Biochemist: A tryptophan sits in a loop between a helix and a strand, with acidic residues on either side. That is our site on a putative bacterial pterin-4-alpha-carbinolamine dehydratase, and the binder is an antibody Fv.

The target sequence is MKALSEKQINEKLNEFEGWDYHEGALHTIFEFEDFKEAFSAMTRIAFEAEKMQHHPEWSNVYNSLEIYLSTHDADGVTEKDFELAKIIDDLIG

The starting design is VH: EVQLVQSGAEVKKPGSSVKVSCKASGYTHLKYYIHWVRQAPGQGLEWIGEIRDSDGETKYNQKFKDRATLTVDKSTSTAYMELSSLRSEDTAVYYCARSPMTRNNRYFYVWGQGTLVTVSS VL: DIQMTQSPSSVSASVGDRVTITCKASQSIDYYRAWYQQKPGKSPKLLIYKGNILQSGVPSRFSDSGSGTDFTLTISSLQPEDFATYFCQQGYSDIFTFGGGTKVEIK

A model of the two together, with the target as the first chain:
């Protein structure tokens, strides 16, 4: 699986309103209504990530969930990262 | 795909109120902000405030805090902006626009067509 | 509030000209900035966001460059459809602000 070029990444990002390319990864910071909503979203995302065997790097503080998506074996962003980003968007919102 | 369709033009007298609607159609995300932005004739863009679609939480530009009221009706996917105590300087095109519920991407990806509100005696 | 100072207020140019429009933020906004195009009688359209991402369908003659406080929209070779008003916007804070606008007119 091959990492996408920055140009390819930026073109694909046009289909994603809440994501950018930051620190070599697809990146977003979701802000939920409260902690309960953030944790619920993380739980749903975790099930889908395990199903596709592709996991986010993320952190949660109260209502904030920061997510980085990249593919370790490709040392960059791949189509799998965009697939997971779409799944996350569909789950959250 | 996603469209924001606003209510029609309004002519109002000073001291009255106006309520503009903004209906989302097509594929919609329920977890987003609806923003209201106005533009007086020949002028720039002025942000009025935002409302979170999911729970109706609002934030206002301080300039409008005492006169503007933002609401949503989730059953019809419609947001509303009410502006009271109208003055002639409130004559403007009022736009709704949406942004995702993300801190790093608060940009206005989709705009309504605008609603002209004219305040004249 | 983060103030966005945009200049010039208007520019007269010919087809084929290089046009630059400058925005200055009152504090660093990192790359959290956007540019909008507005044609007469139409709502604004997002052109560029996050300092380097062109919205779908936006020609490559549009570009953004600069720092977290001083940045520029460039139209490398002005086309007839580019005569419009342009606005910058900061997306850094929870209170949104726009530049005053730059009208690009035919010379």
């Amino acid at each position: 699986m091959k990492a996408l070029s920055e140009k390819q990444i930026n073109e694909k990002l046009n289909e994603f309103e809440g994501w950018d390319y930051h620190e070599g990864a697809l990146h977003t910071i979701f802000e939920f209504e409260d902690f309960k909503e953030a944790f619920s979203a993380m739980t749903r995302i975790a099930f889908e990530a395990e199903k596709m065997q592709h996991h986010p790097e993320w952190s949660n503080v109260y209502n904030s969930l920061e997510i980085y998506l990249s593919t370790h074996d490709a040392d960059g962003v791949t189509e799998k990262d965009f697939e997971l980003a779409k799944i996350i968007d569909d789950l959250i919102g | 795909e996603v469209q924001l369709v606003q209510s029609g033009a309004e002519v109002k007298k000073p001291g009255s109120s106006v309520k503009v609607s903004c209906k989302a159609s097509g594929y919609t995300h329920l977890k987003y902000y609806i923003h209201w932005v106005r533009q007086a004739p020949g002028q720039g863009l002025e942000w009025i405030g935002e409302i979170r679609d999911s729970d109706g939480e609002t934030k206002y530009n301080q300039k409008f805090k005492d006169r503007a009221t933002l609401t949503v009706d989730k059953s019809t996917s419609t947001a509303y902006m009410e502006l009271s105590s109208l003055r002639s300087e409130d004559t403007a095109v009022y736009y709704c626009a949406r942004s995702p519920m993300t801190r790093n991407n608060r940009y206005f990806y989709v705009w309504g067509q605008g609603t002209l509100v004219t305040v004249s005696s | 509030d983060i103030q966005m100072t945009q200049s010039p207020s208007s520019v007269s140019a010919s087809v084929g000209d290089r046009v630059t429009i400058t925005c200055k933020a009152s504090q660093s906004i990192d790359y959290y900035r956007a540019w909008y195009q507005q044609k007469p009688g139409k709502s604004p359209k997002l052109l560029i966001y996050k300092g380097n991402i062109l919205q779908s369908g936006v020609p490559s003659r549009f570009s953004d460059s600069g720092s977290g406080t001083d940045f520029t929209l460039t139209i490398s070779s002005l086309q007839p459809e580019d005569f419009a008003t342009y606005f910058c916007q900061q997306g850094y804070s929870d209170i949104f602000t726009f530049g005053g606008g730059t009208k690009v007119e035919i010379k």

Structural biologist: All the complexes here are predicted, and every effect on binding comes from assessing those models, not from measurement. Numbering runs sequentially along each chain, without an antibody scheme. I call binder residues heavy or light; the others are the target's.

Biochemist: What does light Y49I do, in the framework just before CDR-L2?

Structural biologist: It comes out far ahead in the prediction and becomes the best design so far. The tyrosine only grazes target L13 and N14, and isoleucine makes no steady contact. Light I53 gains packing on D20. Heavy D55 no longer sits against the like-charged E33, while heavy N105 loses a hydrogen bond to G18. Removing the bulky ring may let the Fv settle better, though the contacts hardly explain so large a gain.

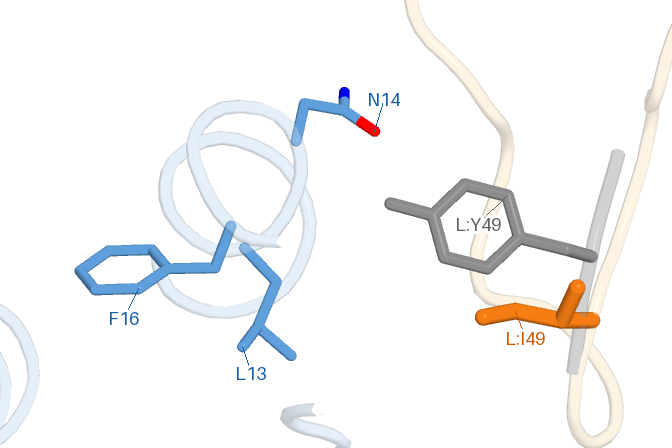
Light Y49I beside target L13, N14 and F16, with the old side chain gray, the new one orange and target residues blue. Only one of the repeated predictions is pictured each time, with dashes for its possible hydrogen bonds; the description keeps to bonds found in a majority of the models.

Biochemist: On that background, what about heavy H29T/T102Q, in CDR-H1 and CDR-H3?

Structural biologist: That variant ranks far lower. Heavy 29 stays marginal, and glutamine packs against target G18, I29 and F30 as threonine does. The losses lie elsewhere: heavy K31 and S54 lose their bonds to E33, and heavy M101 its backbone hydrogen bond with E31. The longer glutamine might displace the loop, but the two swaps aren't separated.

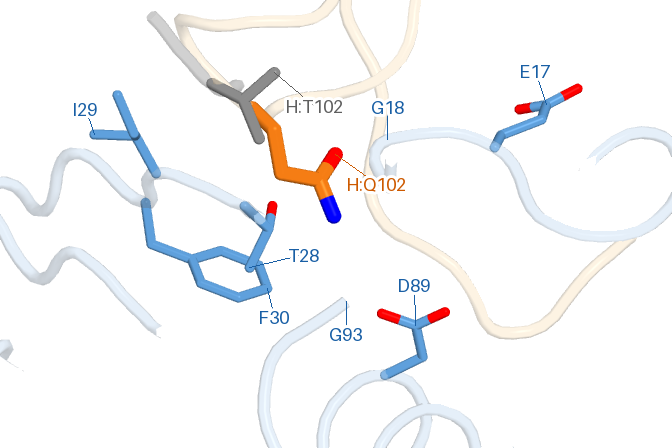
Heavy T102Q with nearby target residues including G18, I29 and F30.

Biochemist: And heavy T102G/Y109R, both in CDR-H3?

Structural biologist: It falls far behind in the prediction. Before the swaps, heavy T102 rests on G18, I29 and F30, and heavy Y109 on E17. Afterwards the binder can't be placed reliably, so there are no new contacts to interpret. Glycine could remove packing and loosen the loop, but either swap might contribute.

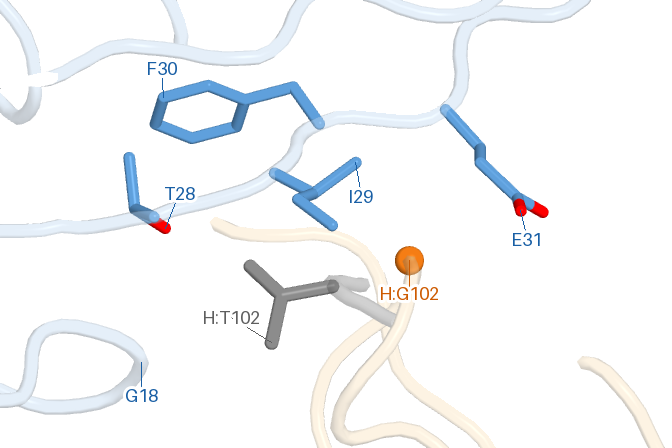
Heavy T102G with target G18, T28, I29, F30 and E31.

Biochemist: How does heavy N104D fare, in the same loop?

Structural biologist: It is expected to hurt badly. The asparagine hydrogen-bonds to target D20 and the backbones of G18 and I29, and lies against H27, T28 and I29. Aspartate just packs on G18, with its charge close to D20. It has nearly the same shape but lacks the amide's hydrogen-bond donor, so lost bonds and repulsion are the likely causes.

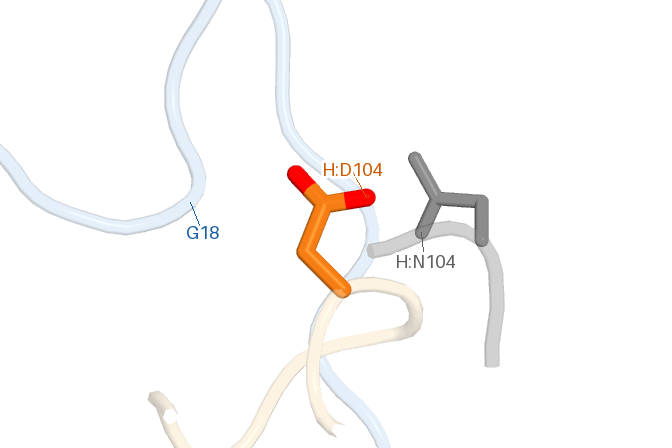
Heavy N104D near target G18, with the old binder laid onto the new pose.

Biochemist: What about heavy M101K, also in CDR-H3?

Structural biologist: It ranks about the same, so methionine stays. Lysine keeps the backbone bond with E31 and adds packing on F30 and a salt bridge to E33. But heavy K31 loses its own bridge to E33, and light I53 and L54 lose contacts with D20 and N14, respectively. It looks like an even trade.

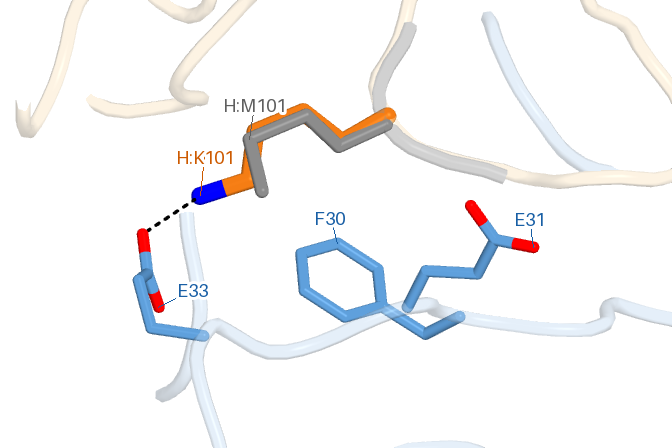
Heavy M101K with target F30, E31 and E33.

Biochemist: Over in CDR-L2, what happens with light L54D?

Structural biologist: This one ranks lower. The leucine's backbone hydrogen-bonds to N14 on the target helix, whereas aspartate holds no lasting contact. A side-chain swap can cost a main-chain bond, perhaps here by changing how the loop sits.

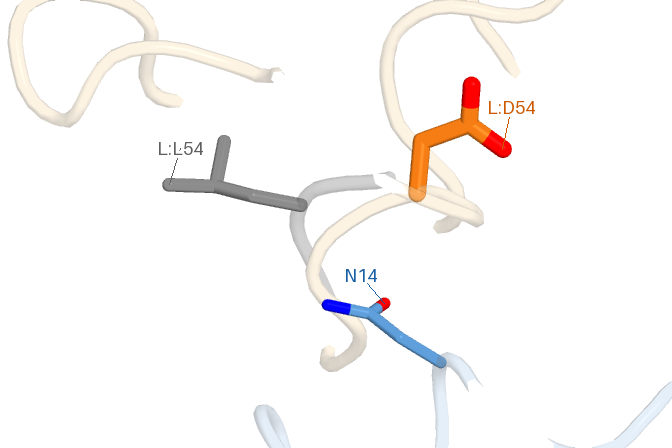
Light L54D beside target N14.

Biochemist: Suppose we pair heavy K31R with light R33L, in the first CDR of each chain?

Structural biologist: The pair comes out ahead in the prediction, and both swaps carry forward. Lysine offers only a salt bridge to target E33. Arginine keeps it, hydrogen-bonds to the E31 backbone and packs against F32 and I92, as suits its broad, flat group with several donors. Light 33 has no steady contact either way. The visible gains are arginine's, but leucine could help indirectly, so the credit stays with the pair.

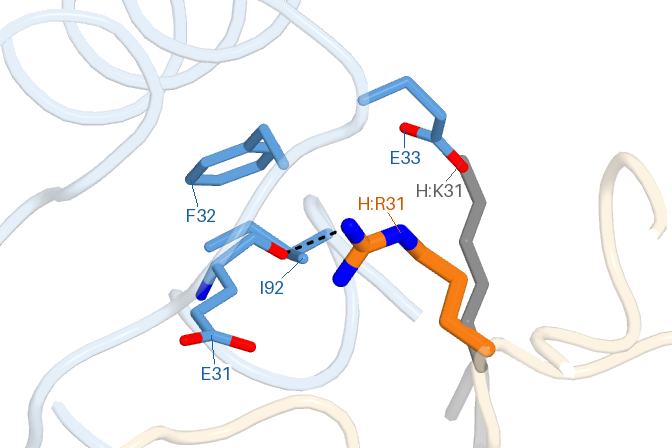
Heavy K31R with target E31, F32, E33 and I92.

Biochemist: With those in place, what does heavy N104D do?

Structural biologist: Again it ranks far lower. Here asparagine bonds to D20 and the backbones of G18, H27 and I29, while aspartate merely brushes I29. Heavy Y33 also loses its hydrogen bond to E31, and heavy T102 its packing on G18. The amide appears to anchor this loop in both backgrounds.

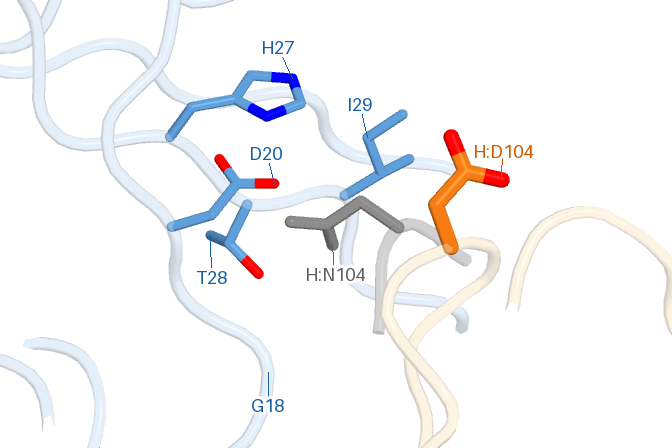
Heavy N104D with target G18, D20, H27, T28 and I29.

Biochemist: And heavy S99R, near the start of CDR-H3?

Structural biologist: That swap is expected to help, and it joins the best design so far. Neither serine nor arginine contacts the target consistently, though heavy R31 gains a hydrogen bond to the I92 backbone. Extra positive charge may suit this acidic surface, or the loop may be better supported; the contacts don't settle it.

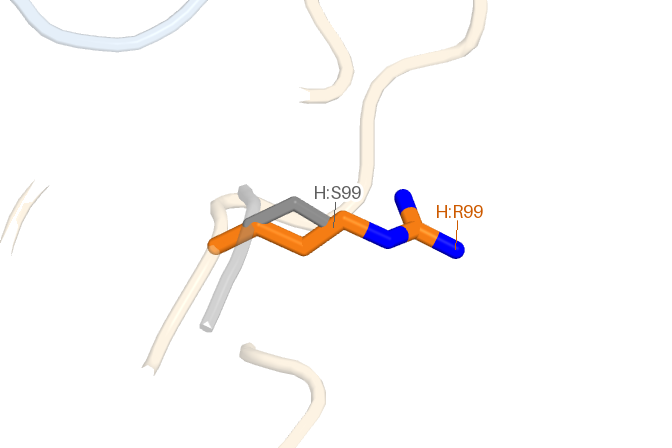
Heavy S99R, with no target residue close enough to draw.

Biochemist: What comes of light G51Q, in CDR-L2?

Structural biologist: The ranking hardly moves, and glycine stays. Both residues hydrogen-bond to target N10 through their backbone, and the added side chain finds no partner.

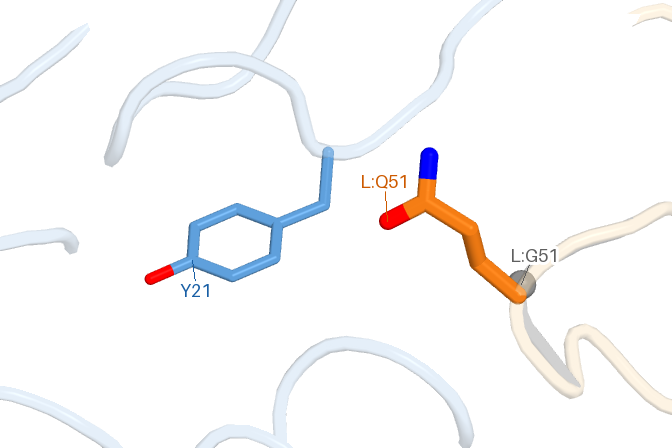
Light G51Q with target Y21.

Biochemist: How about heavy Y109R with light I53T, in CDR-H3 and CDR-L2?

Structural biologist: They come out about level and aren't kept. Tyrosine's packing on E17 and isoleucine's on L13 and D20 disappear, along with a few contacts elsewhere, while heavy Y32 gains a hydrogen bond to E17. Since heavy Y109R is tolerated here, suspicion in the earlier pair shifts toward heavy T102G, though that swap never appears alone.

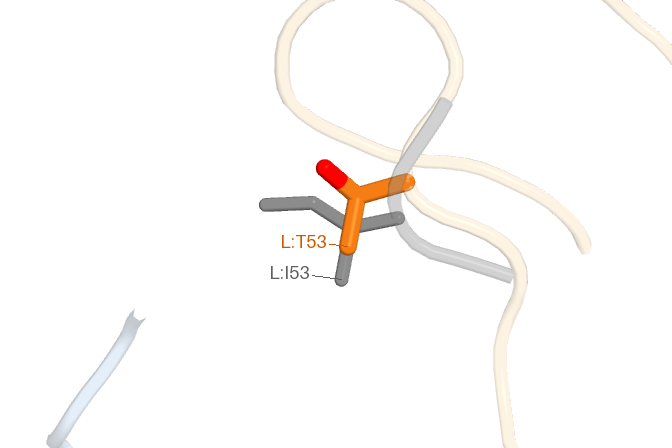
Light I53T, with the old binder laid onto the new pose and no target residue near enough to draw.

Biochemist: What if that heavy position takes tryptophan, Y109W?

Structural biologist: It makes no real difference to the ranking, so tyrosine remains. The larger ring reaches N14 as well as E17, while heavy R31 loses its bond to the I92 backbone. Covering more of the target here brings no predicted advantage.

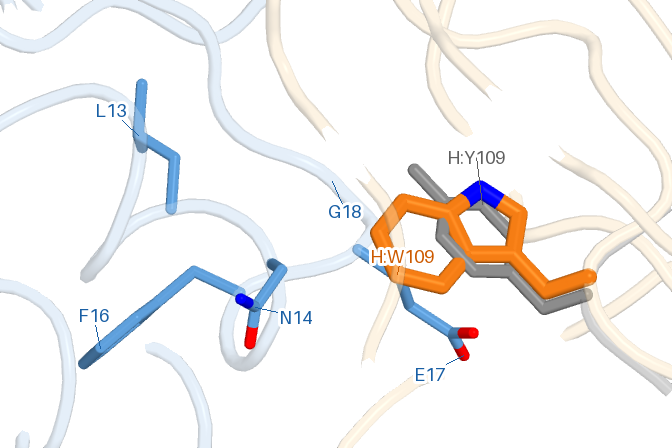
Heavy Y109W with target L13, N14, F16, E17 and G18.

Biochemist: And heavy H29F/R52S, in CDR-H1 and CDR-H2?

Structural biologist: That is roughly a tie, and neither swap is adopted. Histidine rests on G93 and arginine on E33, and their replacements keep neither contact. Heavy R31 loses its E33 salt bridge and I92 hydrogen bond, and heavy D55 comes near E33. The contacts don't explain why those changes cost so little.

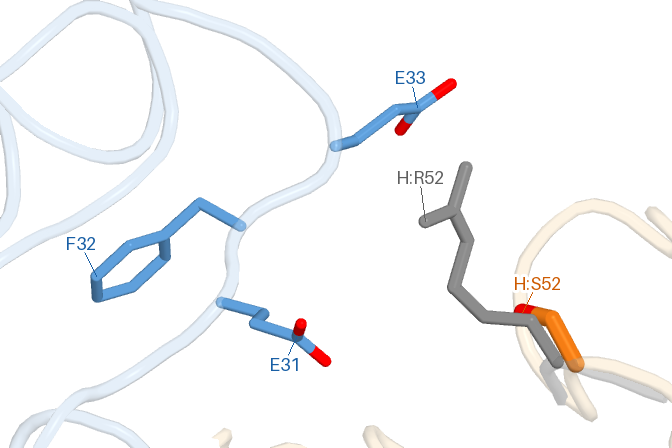
Heavy R52S with target E31, F32 and E33.

Biochemist: Where does heavy R31K/M101D land?

Structural biologist: Far behind in the prediction, and in a different pose. Arginine's network across E31, F32, E33 and I92 is gone, as are methionine's backbone bond with E31 and packing on F32. Both new residues only skim G93. Earlier designs hold the site with lysine at heavy 31, so I suspect aspartate near the target's glutamates, but this variant doesn't isolate it.

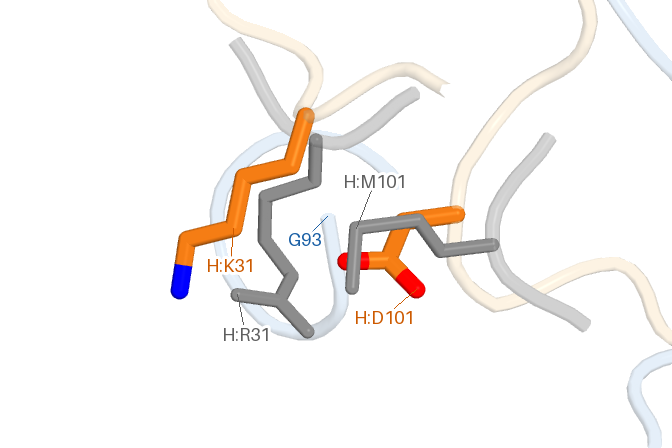
Heavy R31K/M101D near target G93, with the old binder laid onto the new pose.

Biochemist: What does light N52D do, in CDR-L2?

Structural biologist: It ranks level with the best design so far, which stays as it is. Either residue only grazes N10, so the new charge is probably too peripheral to matter.

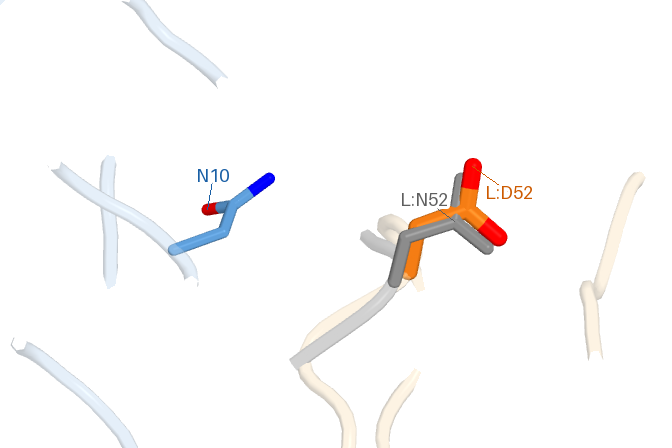
Light N52D beside target N10.

Biochemist: And heavy R31D, in CDR-H1?

Structural biologist: It is expected to hurt a great deal. Aspartate keeps none of arginine's contacts with E31, F32, E33, I92 or G93, and heavy R52 comes off E33 too. A short acid probably can't span that patch, can't donate to its backbone carbonyls and is repelled by its glutamates.

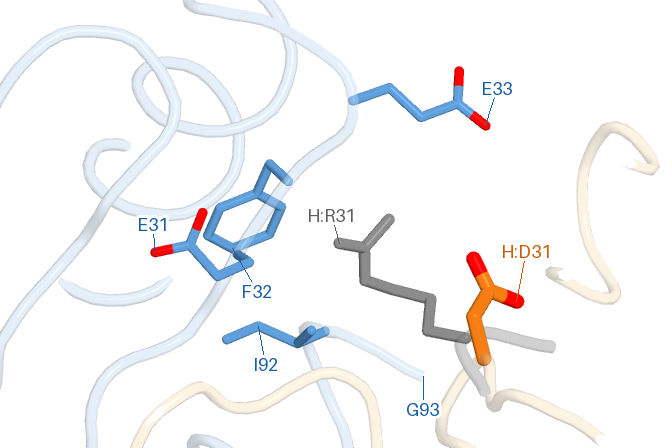
Heavy R31D with target E31, F32, E33, I92 and G93.

Biochemist: Which design ranks highest overall?

Structural biologist: The one carrying heavy K31R/S99R and light R33L/Y49I. It ranks far above the start, and its interface is predicted with confidence.

Its sequence is VH: EVQLVQSGAEVKKPGSSVKVSCKASGYTHLRYYIHWVRQAPGQGLEWIGEIRDSDGETKYNQKFKDRATLTVDKSTSTAYMELSSLRSEDTAVYYCARRPMTRNNRYFYVWGQGTLVTVSS VL: DIQMTQSPSSVSASVGDRVTITCKASQSIDYYLAWYQQKPGKSPKLLIIKGNILQSGVPSRFSDSGSGTDFTLTISSLQPEDFATYFCQQGYSDIFTFGGGTKVEIK

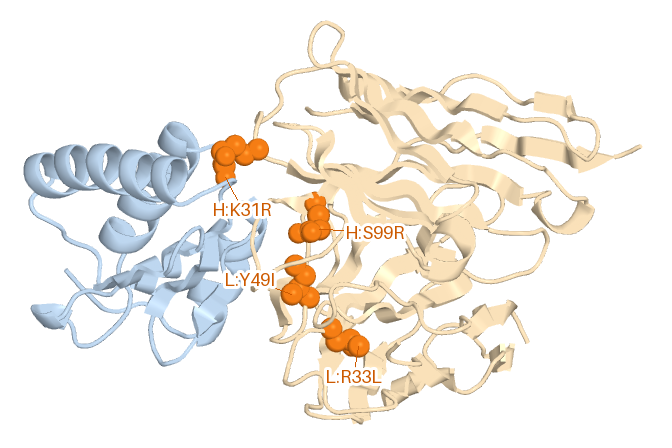
The whole final complex, with the target pale blue, the binder pale orange and side chains that differ from the start as orange spheres.

Biochemist: So what does this target want from a binder?

Structural biologist: The predictions favor a CDR-H3 laid along the target strand, with heavy M101 and R103 pairing backbone to backbone with E31 and I29. Heavy 104 does best with the neutral amide that bonds to D20 and the nearby backbone. Heavy 101 accepts methionine or lysine, and compact threonine looks safest at heavy 102, though that rests on paired swaps. Positive side chains suit the flanking glutamates: arginine at heavy 31 spans E33 to I92, and heavy R98, which no variant changes, bridges to E17.

Against the target helix, the models prefer isoleucine to tyrosine at light 49, and leucine to aspartate at light 54. They also favor arginine over serine at heavy 99, without direct contact. Light 51, light 52 and heavy 109 tolerate the swaps shown. What they disfavor most is an acid facing the target's own acids, at heavy 31, heavy 104 and possibly heavy 101.